Nanobody replacements at a mixed nonpolar and acidic site on a HicB antitoxin

A binder at this site has to cover nonpolar side chains and exposed backbone while accommodating the negative charges around them. The target is a type II toxin-antitoxin system HicB family antitoxin from Alphaproteobacteria. Its strands present methionine, valine, leucine and glycine, and the neighbouring helices carry glutamate and aspartate.

Target sequence: MSRYVALIDGKAGAYGVVFPGLPGCTAMGTTMDEALANAAEALRDWAEATEESGTKIPAPRPLELLRRDAEVKRALAEGASLATVPLVRETGKPVKANLSIDSGVLAAMDEEARRRNLTRSAFVEMLARTMLTRVA

Starting binder, a 118-residue nanobody (VHH): QVQLQESGGGLVQAGGSLRLSCAASGYIGSIYAMGWYRQAPGKEREFVAAIDNRGKTFYADSVKGRFTISRDNAKNTVYLQMNSLKPEDTAVYYCAAFLYYSPSADYWGQGTQVTVSS

A model of the two together, with the target as the first chain:
């Protein structure tokens, strides 16, 4: 599973995400978690559009080289953070999965999903998208 | 360079409506999102609403359900429809643009005053 490096920064309650080396691949959100979830979606859509145009998507650039990149260094100096975002190829087809989860944890998950107006499945998927993205 | 020109501010009574416009010009091909911030006297500038190049919209909790952001790509213009205005909405409203090489807003307009009287 390929992981792409992104820059994220928040200003006055709005977070922007850009991917160095992937022109036009960007996202926003009102929270860090929303912005990163939207970034994962944007990366998937960007990759699909690029492949549909007949162009190979570039390989992820090594983090060591990105940290030396002048634009990346400038963004970090201005307060941006690095995140790694996995390229997850979503099919749009839900499938059933059987899981065994501690009953107390599951109850807590269901309570939080209800607070957010989410089904259990939607909450689990939201958690997965969030946890697959890592902020440095 | 990107230039942002706001318009549509003014004085309105509580419960009324205003529509702000922000036209972008210059090197606009790099813009991935545009939005609105506001600053009341003695307060920090705060996020109001944004729309990205994919058409997704984002709102501060304080304006959800009352404000609507939209975009006319042919005119490179973003609109903020403000309904059910309250005195607390009184502020200078700034247009902002986000460019694809930076995760933060890079360009700001001059601001337009919105005053909501009781």
């Amino acid at each position: 599973m390929s992981r792409y490096v992104a820059l994220i920064d928040g200003k006055a309650g709005a977070y922007g995400v850009v991917f160095p080396g992937l022109p036009g691949c960007t996202a926003m959100g009102t929270t860090m978690d929303e912005a990163l979830a939207n970034a994962a979606e944007a990366l998937r859509d960007w990759a699909e559009a690029t492949e549909e145009s007949g162009t190979k998507i570039p390989a992820p650039r090594p983090l060591e080289l990105l940290r030396r990149d002048a634009e990346v260094k400038r963004a970090l100096a201005e307060g941006a953070s690095l995140a790694t975002v996995p390229l997850v190829r979503e099919t749009g087809k839900p499938v059933k999965a059987n899981l065994s989860i501690d009953s107390g944890v599951l109850a807590a998950m269901d309570e939080e999903a209800r607070r957010r107006n989410l089904t259990r499945s939607a909450f689990v998927e939201m958690l997965a998208r969030t946890m697959l993205t890592r902020v440095a | 360079q990107v230039q942002l020109q706001e318009s549509g501010g003014g004085l309105v009574q509580a419960g009324g409506s205003l529509r702000l416009s922000c036209a972008a010009s210059g090197y606009i091909g790099s813009i991935y999102a545009m939005g609105w911030y506001r600053q009341a006297p003695g307060k920090e500038r705060e996020f109001v609403a944004a729309i990205d190049n994919r058409g997704k919209t984002f709102y501060a909790d304080s304006v959800k359900g009352r404000f609507t952001i939209s975009r006319d790509n042919a005119k490179n213009t973003v609109y903020l429809q403000m309904n059910s205005l309250k005195p607390e909405d009184t502020a200078v409203y700034y247009c902002a643009a986000f460019l694809y090489y930076s995760p933060s807003a890079d360009y700001w307009g001059q601001g337009t005053q919105v005053t909501v009287s009781s």

All structures and outcomes here are computed predictions, and none has been measured. Residues are numbered sequentially along each chain, not by an antibody scheme. Each design is made from, and compared with, the best one so far, called the template.

1. Once F58P is made, the predicted interaction with the target is undermined. Binder Phe58, in CDR2, lies across target Met28, Gly29, Thr30 and Glu34, whereas proline only grazes Thr30. Its small ring probably cannot reach across the surface that the phenyl ring covers. The starting design remains the template.

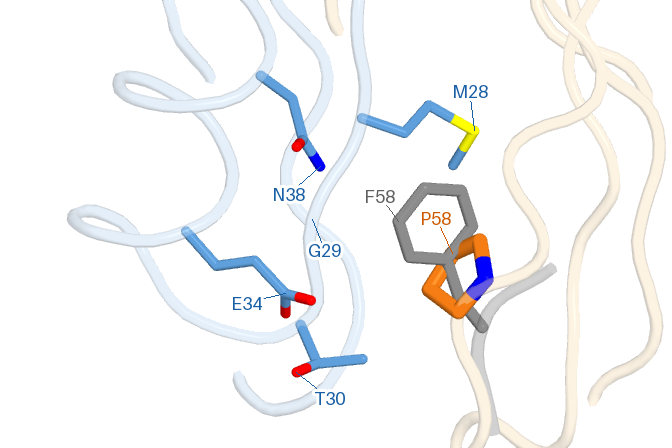
F58P near target Met28, Gly29, Thr30 and Glu34, with the old side chain gray, the new one orange and target residues blue. Each close-up shows one of several predicted models, with close polar atoms joined by dashes; the description keeps to bonds found in a majority of the models.

2. The effect of F58T on predicted binding is strongly negative. With threonine replacing the ring that covers target Met28, Gly29, Thr30 and Glu34, the binder cannot be placed reliably, so its new contacts are unknown. A short, polar side chain is plausibly a poor substitute for a broad aromatic face, and the template keeps Phe58.

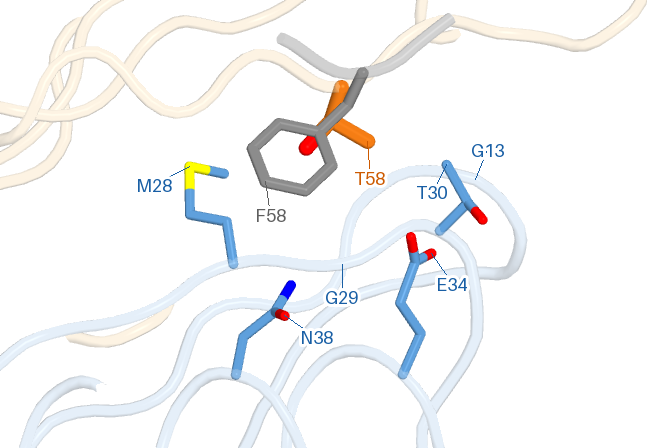
F58T beside target Met28, Gly29, Thr30, Glu34 and Asn38.

3. Replacement F98W is predicted to be favorable for binding. Both rings at this CDR3 position rest against target Met28, and the larger indole may fit the flexible methionine more closely. Elsewhere, binder Pro103 gains a backbone-to-backbone hydrogen bond with target Gly16 and binder Phe47 meets target Gly13, while binder Tyr37 loses contact with target Ala12. These shifts suggest that the binder settles a little differently. This design becomes the template, carrying Trp98 forward.

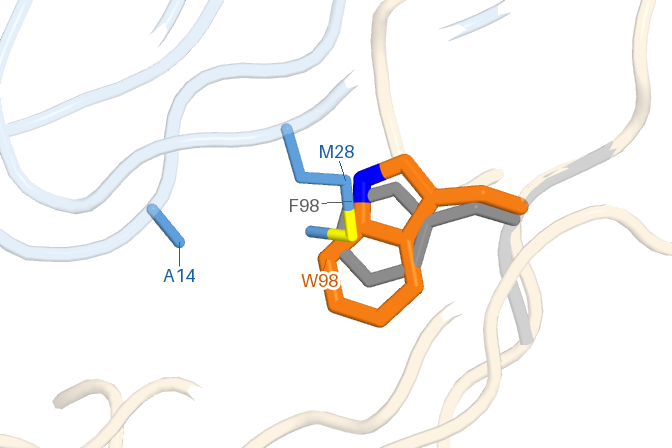
F98W beside target Ala14 and Met28.

4. With F58Y and D106S, the binder is expected to grip the target about as well as the template does. Binder Tyr58 covers target Met28, Gly29 and Thr30, just as the template's phenylalanine does. In CDR3, Asp106 sits near the like charge of target Glu78, and serine removes that pairing without forming a lasting contact. Binder Lys56 also gains a hydrogen bond to target Asn38. The separate effects of the replacements are unknown, and neither is kept.

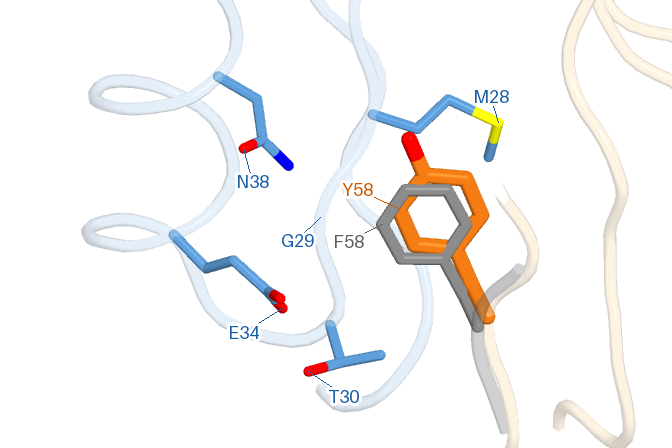
F58Y beside target Met28, Gly29, Thr30, Glu34 and Asn38.

5. Once R54L and P103Y are made, the modelled interaction is severely undermined. In the template, CDR2 Arg54 forms salt bridges with target Glu41 and Asp45. CDR3 Pro103 nestles against target Leu7, Ile8, Asp9 and Gly16, with a backbone hydrogen bond to the last. The variant has no dependable bound position. Leucine cannot pair with acids and tyrosine may be too bulky for the proline's place, but the loss cannot be assigned to either alone. Both are dropped.

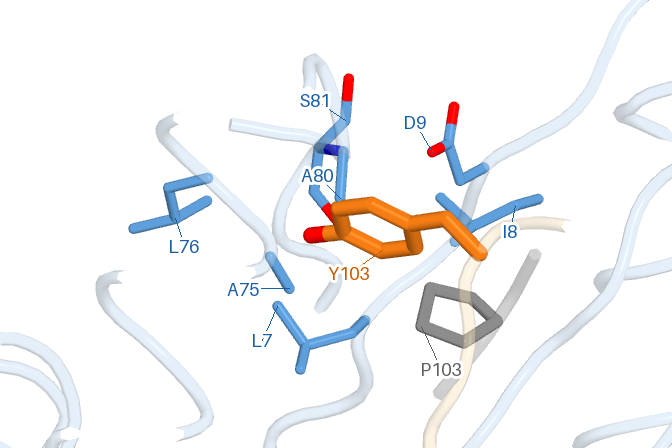
P103Y, laid onto the template's pose, near target Leu7, Ile8, Asp9, Ala75 and Ala80.

6. The effect of Y32S on computed binding is negative. Binder Tyr32, in CDR1, touches target Val18 and Thr26, while serine reaches only Thr26. Its neighbour Ala33 also loses contact with target Met28, although binder Tyr100 picks up target Gly24. The likely cost is poorer coverage of the nonpolar strand surface, and the template keeps Tyr32.

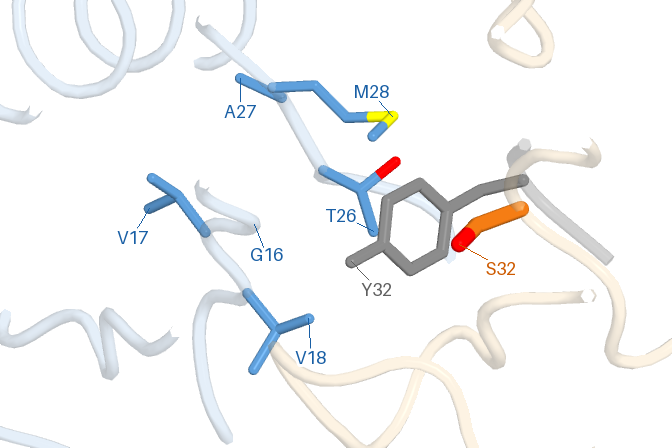
Y32S beside target Val18, Thr26 and Met28.

7. Replacement Y101S is predicted to be neutral for binding. The ring of CDR3 Tyr101 leans on target Glu71, which serine hardly reaches. Binder Tyr100 meanwhile gains contact with target Gly24 and Thr26. Either the contact with the glutamate is worth little or the neighbouring ring makes up for it. The template is unchanged.

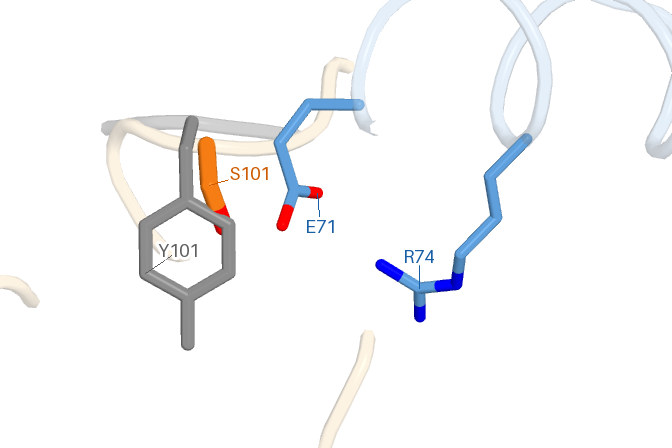
Y101S beside target Glu71 and Arg74.

8. With Y100K, the modelled grip on the target stays about the same. CDR3 Tyr100 only brushes target Val18, Pro23, Gly24 and Thr26, and lysine finds no consistent partner. There seems to be little to lose here, and a positive charge presumably helps little unless it reaches one of the target's acids. The replacement is not kept.

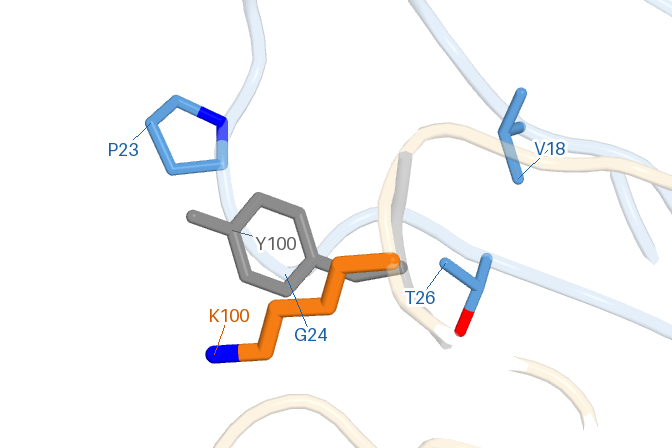
Y100K near target Val18, Pro23, Gly24 and Thr26.

9. Once Y101F is made, the predicted interaction is preserved at about the template's level. Phenylalanine lies against target Glu71 as tyrosine does, and binder Tyr100 gains contact with target Pro23. The hydroxyl of binder Tyr101 therefore appears dispensable, though removing it brings no clear benefit. The template stays as it is.

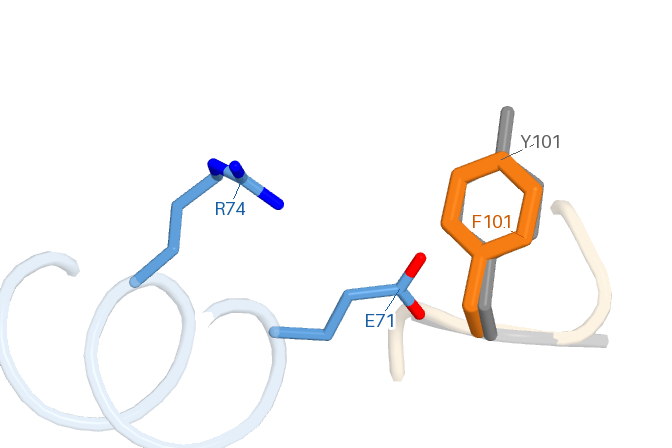
F101 and Y101 in the replacement Y101F, beside target Glu71 and Arg74.

10. The effect of Y101G on predicted binding is neutral. Glycine gives up the ring's contact with target Glu71 and only skims that residue and Val18, while binder Tyr100 again meets target Gly24 and Thr26. Together with serine and phenylalanine, this suggests that binder position 101 needs no particular side chain. Glycine is not carried forward.

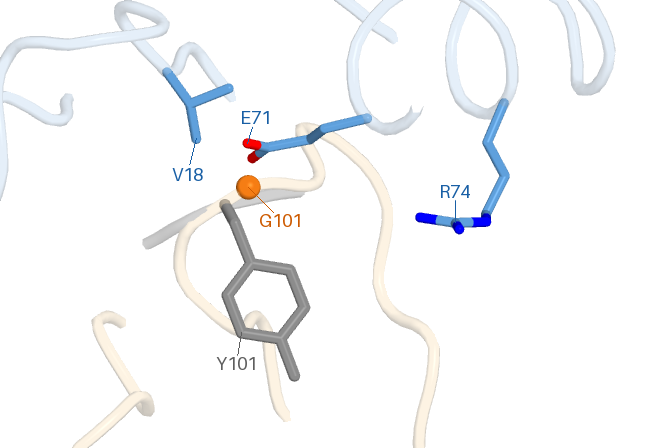
Y101G near target Val18, Glu71 and Arg74.

11. Replacement S104L is computed to be neutral for binding. Serine and leucine at this CDR3 position both touch target Asp9, and the larger side chain finds no further partner. A charged aspartate probably offers little reward for extra hydrocarbon, and the template keeps Ser104.

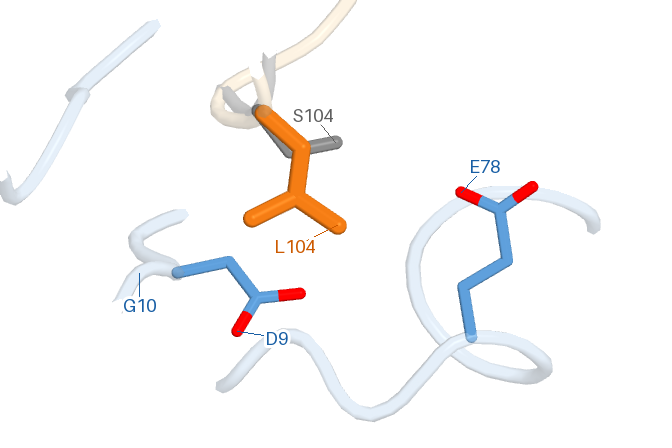
S104L near target Asp9, Gly10 and Glu78.

12. With L99M, the binder is expected to hold the target about as well as before. CDR3 Leu99 makes only glancing contact with target Val18, and so does methionine. The position seems too peripheral for an exchange of similarly sized nonpolar side chains to matter, and leucine stays.

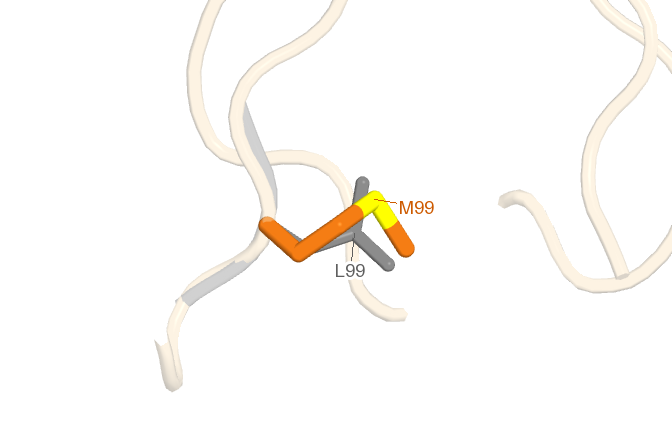
L99M, with no target residue close enough to be drawn.

13. Once Y32F and A105P are made, the predicted interaction is strengthened. CDR1 Phe32 keeps the contacts with target Val18 and Thr26 and adds Met28. In CDR3, Pro105 rests on target Ala12, whereas alanine has no regular partner. Binder Tyr37 also regains target Ala12, and binder Tyr100 meets target Pro23. Losing the hydroxyl may suit the largely nonpolar patch, and proline may steady the loop, but neither replacement is tested alone. Both are carried into the new template.

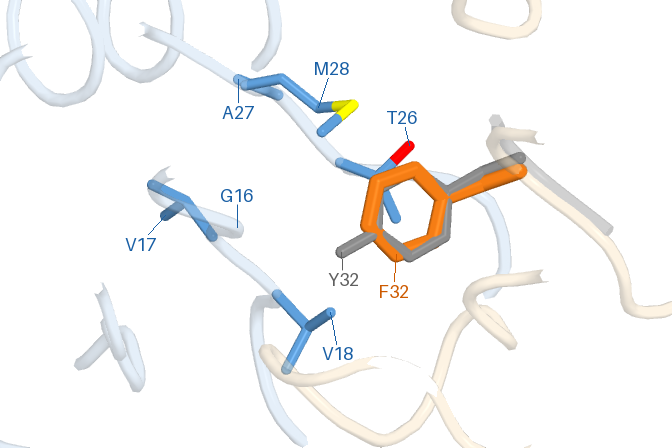
Y32F beside target Val18, Thr26 and Met28.

14. The effect of F58Y on modelled binding is strongly negative. The template's Phe58 spans target Met28, Gly29, Thr30 and Glu34, but the tyrosine variant yields no trustworthy complex. The same replacement is tolerated in design 4, alongside D106S and before Y32F and A105P. Tolerance of the hydroxyl thus seems to depend on the rest of the binder, in a way the contacts do not explain. The template keeps Phe58.

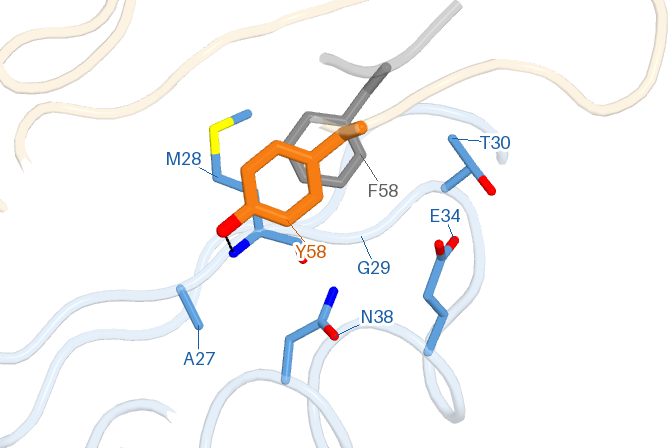
F58Y near target Ala27, Met28, Gly29, Thr30 and Glu34.

15. The pair R54S and F58W is predicted to be highly unfavorable for binding. Serine cannot reproduce the salt bridges from binder Arg54 to target Glu41 and Asp45, and tryptophan may not fit where binder Phe58 lies over target Gly29 and its neighbours. No reliable bound arrangement emerges, and either replacement or both could be responsible. Neither is kept.

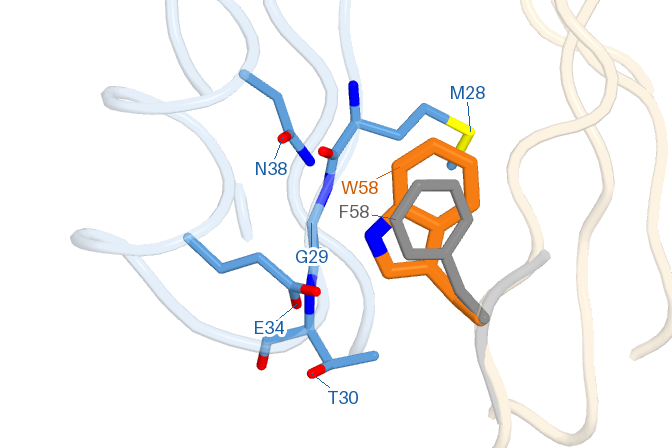
F58W, laid onto the template's pose, near target Met28, Gly29, Thr30 and Glu34.

16. With D52N, the binder is predicted to grip the target far worse. CDR2 Asp52 sits against target Met28, and the asparagine variant cannot be positioned with confidence. That contact does not explain so large a loss from so similar a shape. The carboxylate might help organize CDR2, perhaps by orienting binder Arg54, but this is conjecture. The template keeps Asp52.

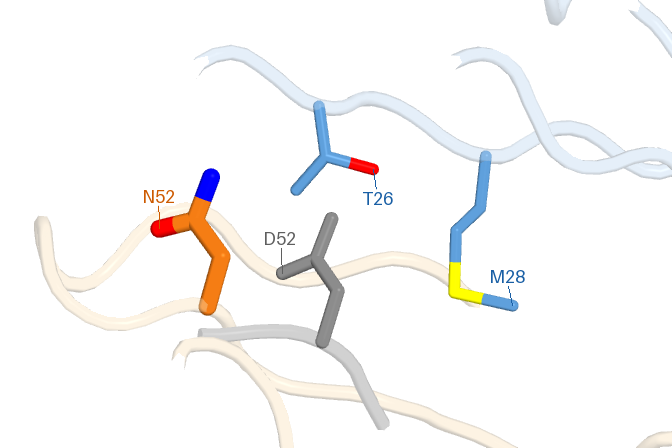
D52N near target Thr26 and Met28.

17. Once Y100M is made, the computed interaction remains much as in the template. Methionine takes over the contact between binder Tyr100 and target Pro23. As with lysine earlier, the result suggests that this CDR3 position does not need an aromatic ring. The template is unchanged.

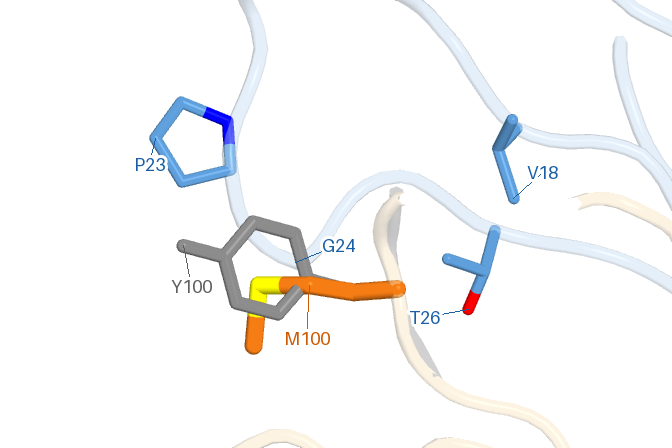
Y100M near target Val18, Pro23, Gly24 and Thr26.

18. The effect of P103S on predicted binding is strongly negative. Serine at this CDR3 position still touches target Leu7, Ile8 and Asp9, but it loses the proline's contacts with Gly16 and Val18 and the backbone hydrogen bond to Gly16. A new hydrogen bond from binder Lys56 to target Asn38 does not compensate. Proline probably both fills a nonpolar niche and holds the backbone in a shape suited to pairing, and it is retained.

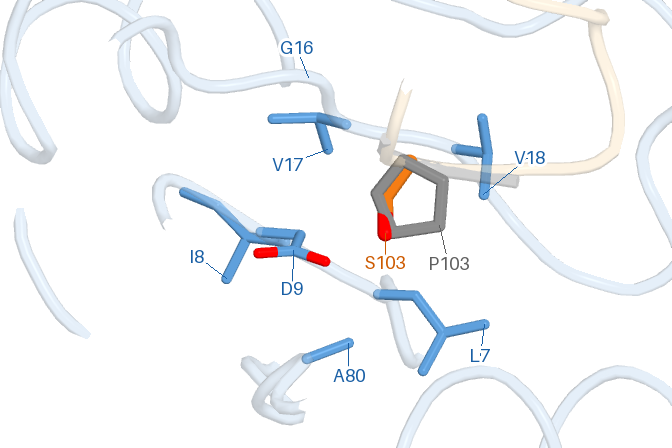
P103S beside target Leu7, Ile8, Asp9, Gly16 and Val18.

The best overall is design 13, which carries Y32F, F98W and A105P. It is predicted to bind far better than the starting design, and its interface is modelled with confidence.

Final sequence: QVQLQESGGGLVQAGGSLRLSCAASGYIGSIFAMGWYRQAPGKEREFVAAIDNRGKTFYADSVKGRFTISRDNAKNTVYLQMNSLKPEDTAVYYCAAWLYYSPSPDYWGQGTQVTVSS

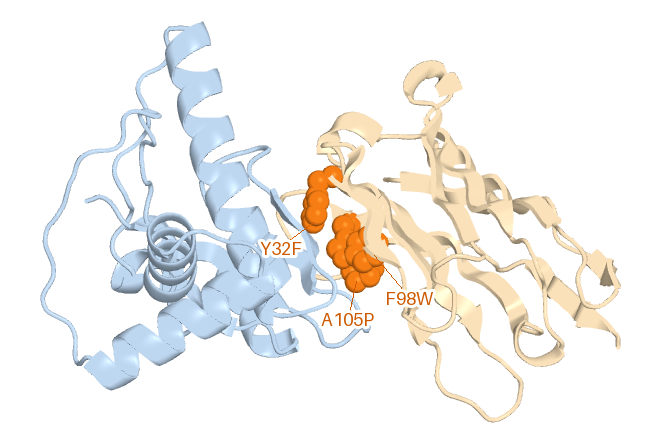
The whole final complex, with the target pale blue, the binder pale orange and the side chains changed by Y32F, F98W and A105P as orange spheres.

The predictions favor a binder that surrounds target Met28 with aromatic rings, namely Phe32, Phe58 and Trp98, alongside the smaller Ala33, Ala50 and Asp52. In CDR3 they favor Pro103, which fits against target Leu7, Ile8, Asp9 and Val18 and pairs its backbone with Gly16. Binder Pro105, favored together with Phe32, joins framework Tyr37 and Phe47 on the target loop from Ala12 to Ala14. At the acidic helix, binder Arg54 supplies a positive charge for target Glu41 and Asp45. It looks worth keeping, although it is only ever replaced together with another residue.

The predictions argue against serine at binder positions 32 and 103, asparagine in place of Asp52, and small side chains at position 58. Phenylalanine is the safest choice there, since even tyrosine is tolerated in only one setting. Binder positions 99, 100, 101 and 104 accept the replacements tried with little predicted gain or loss, so they appear to offer room for variation while the aromatic cluster, Asp52 and Pro103 carry the interface.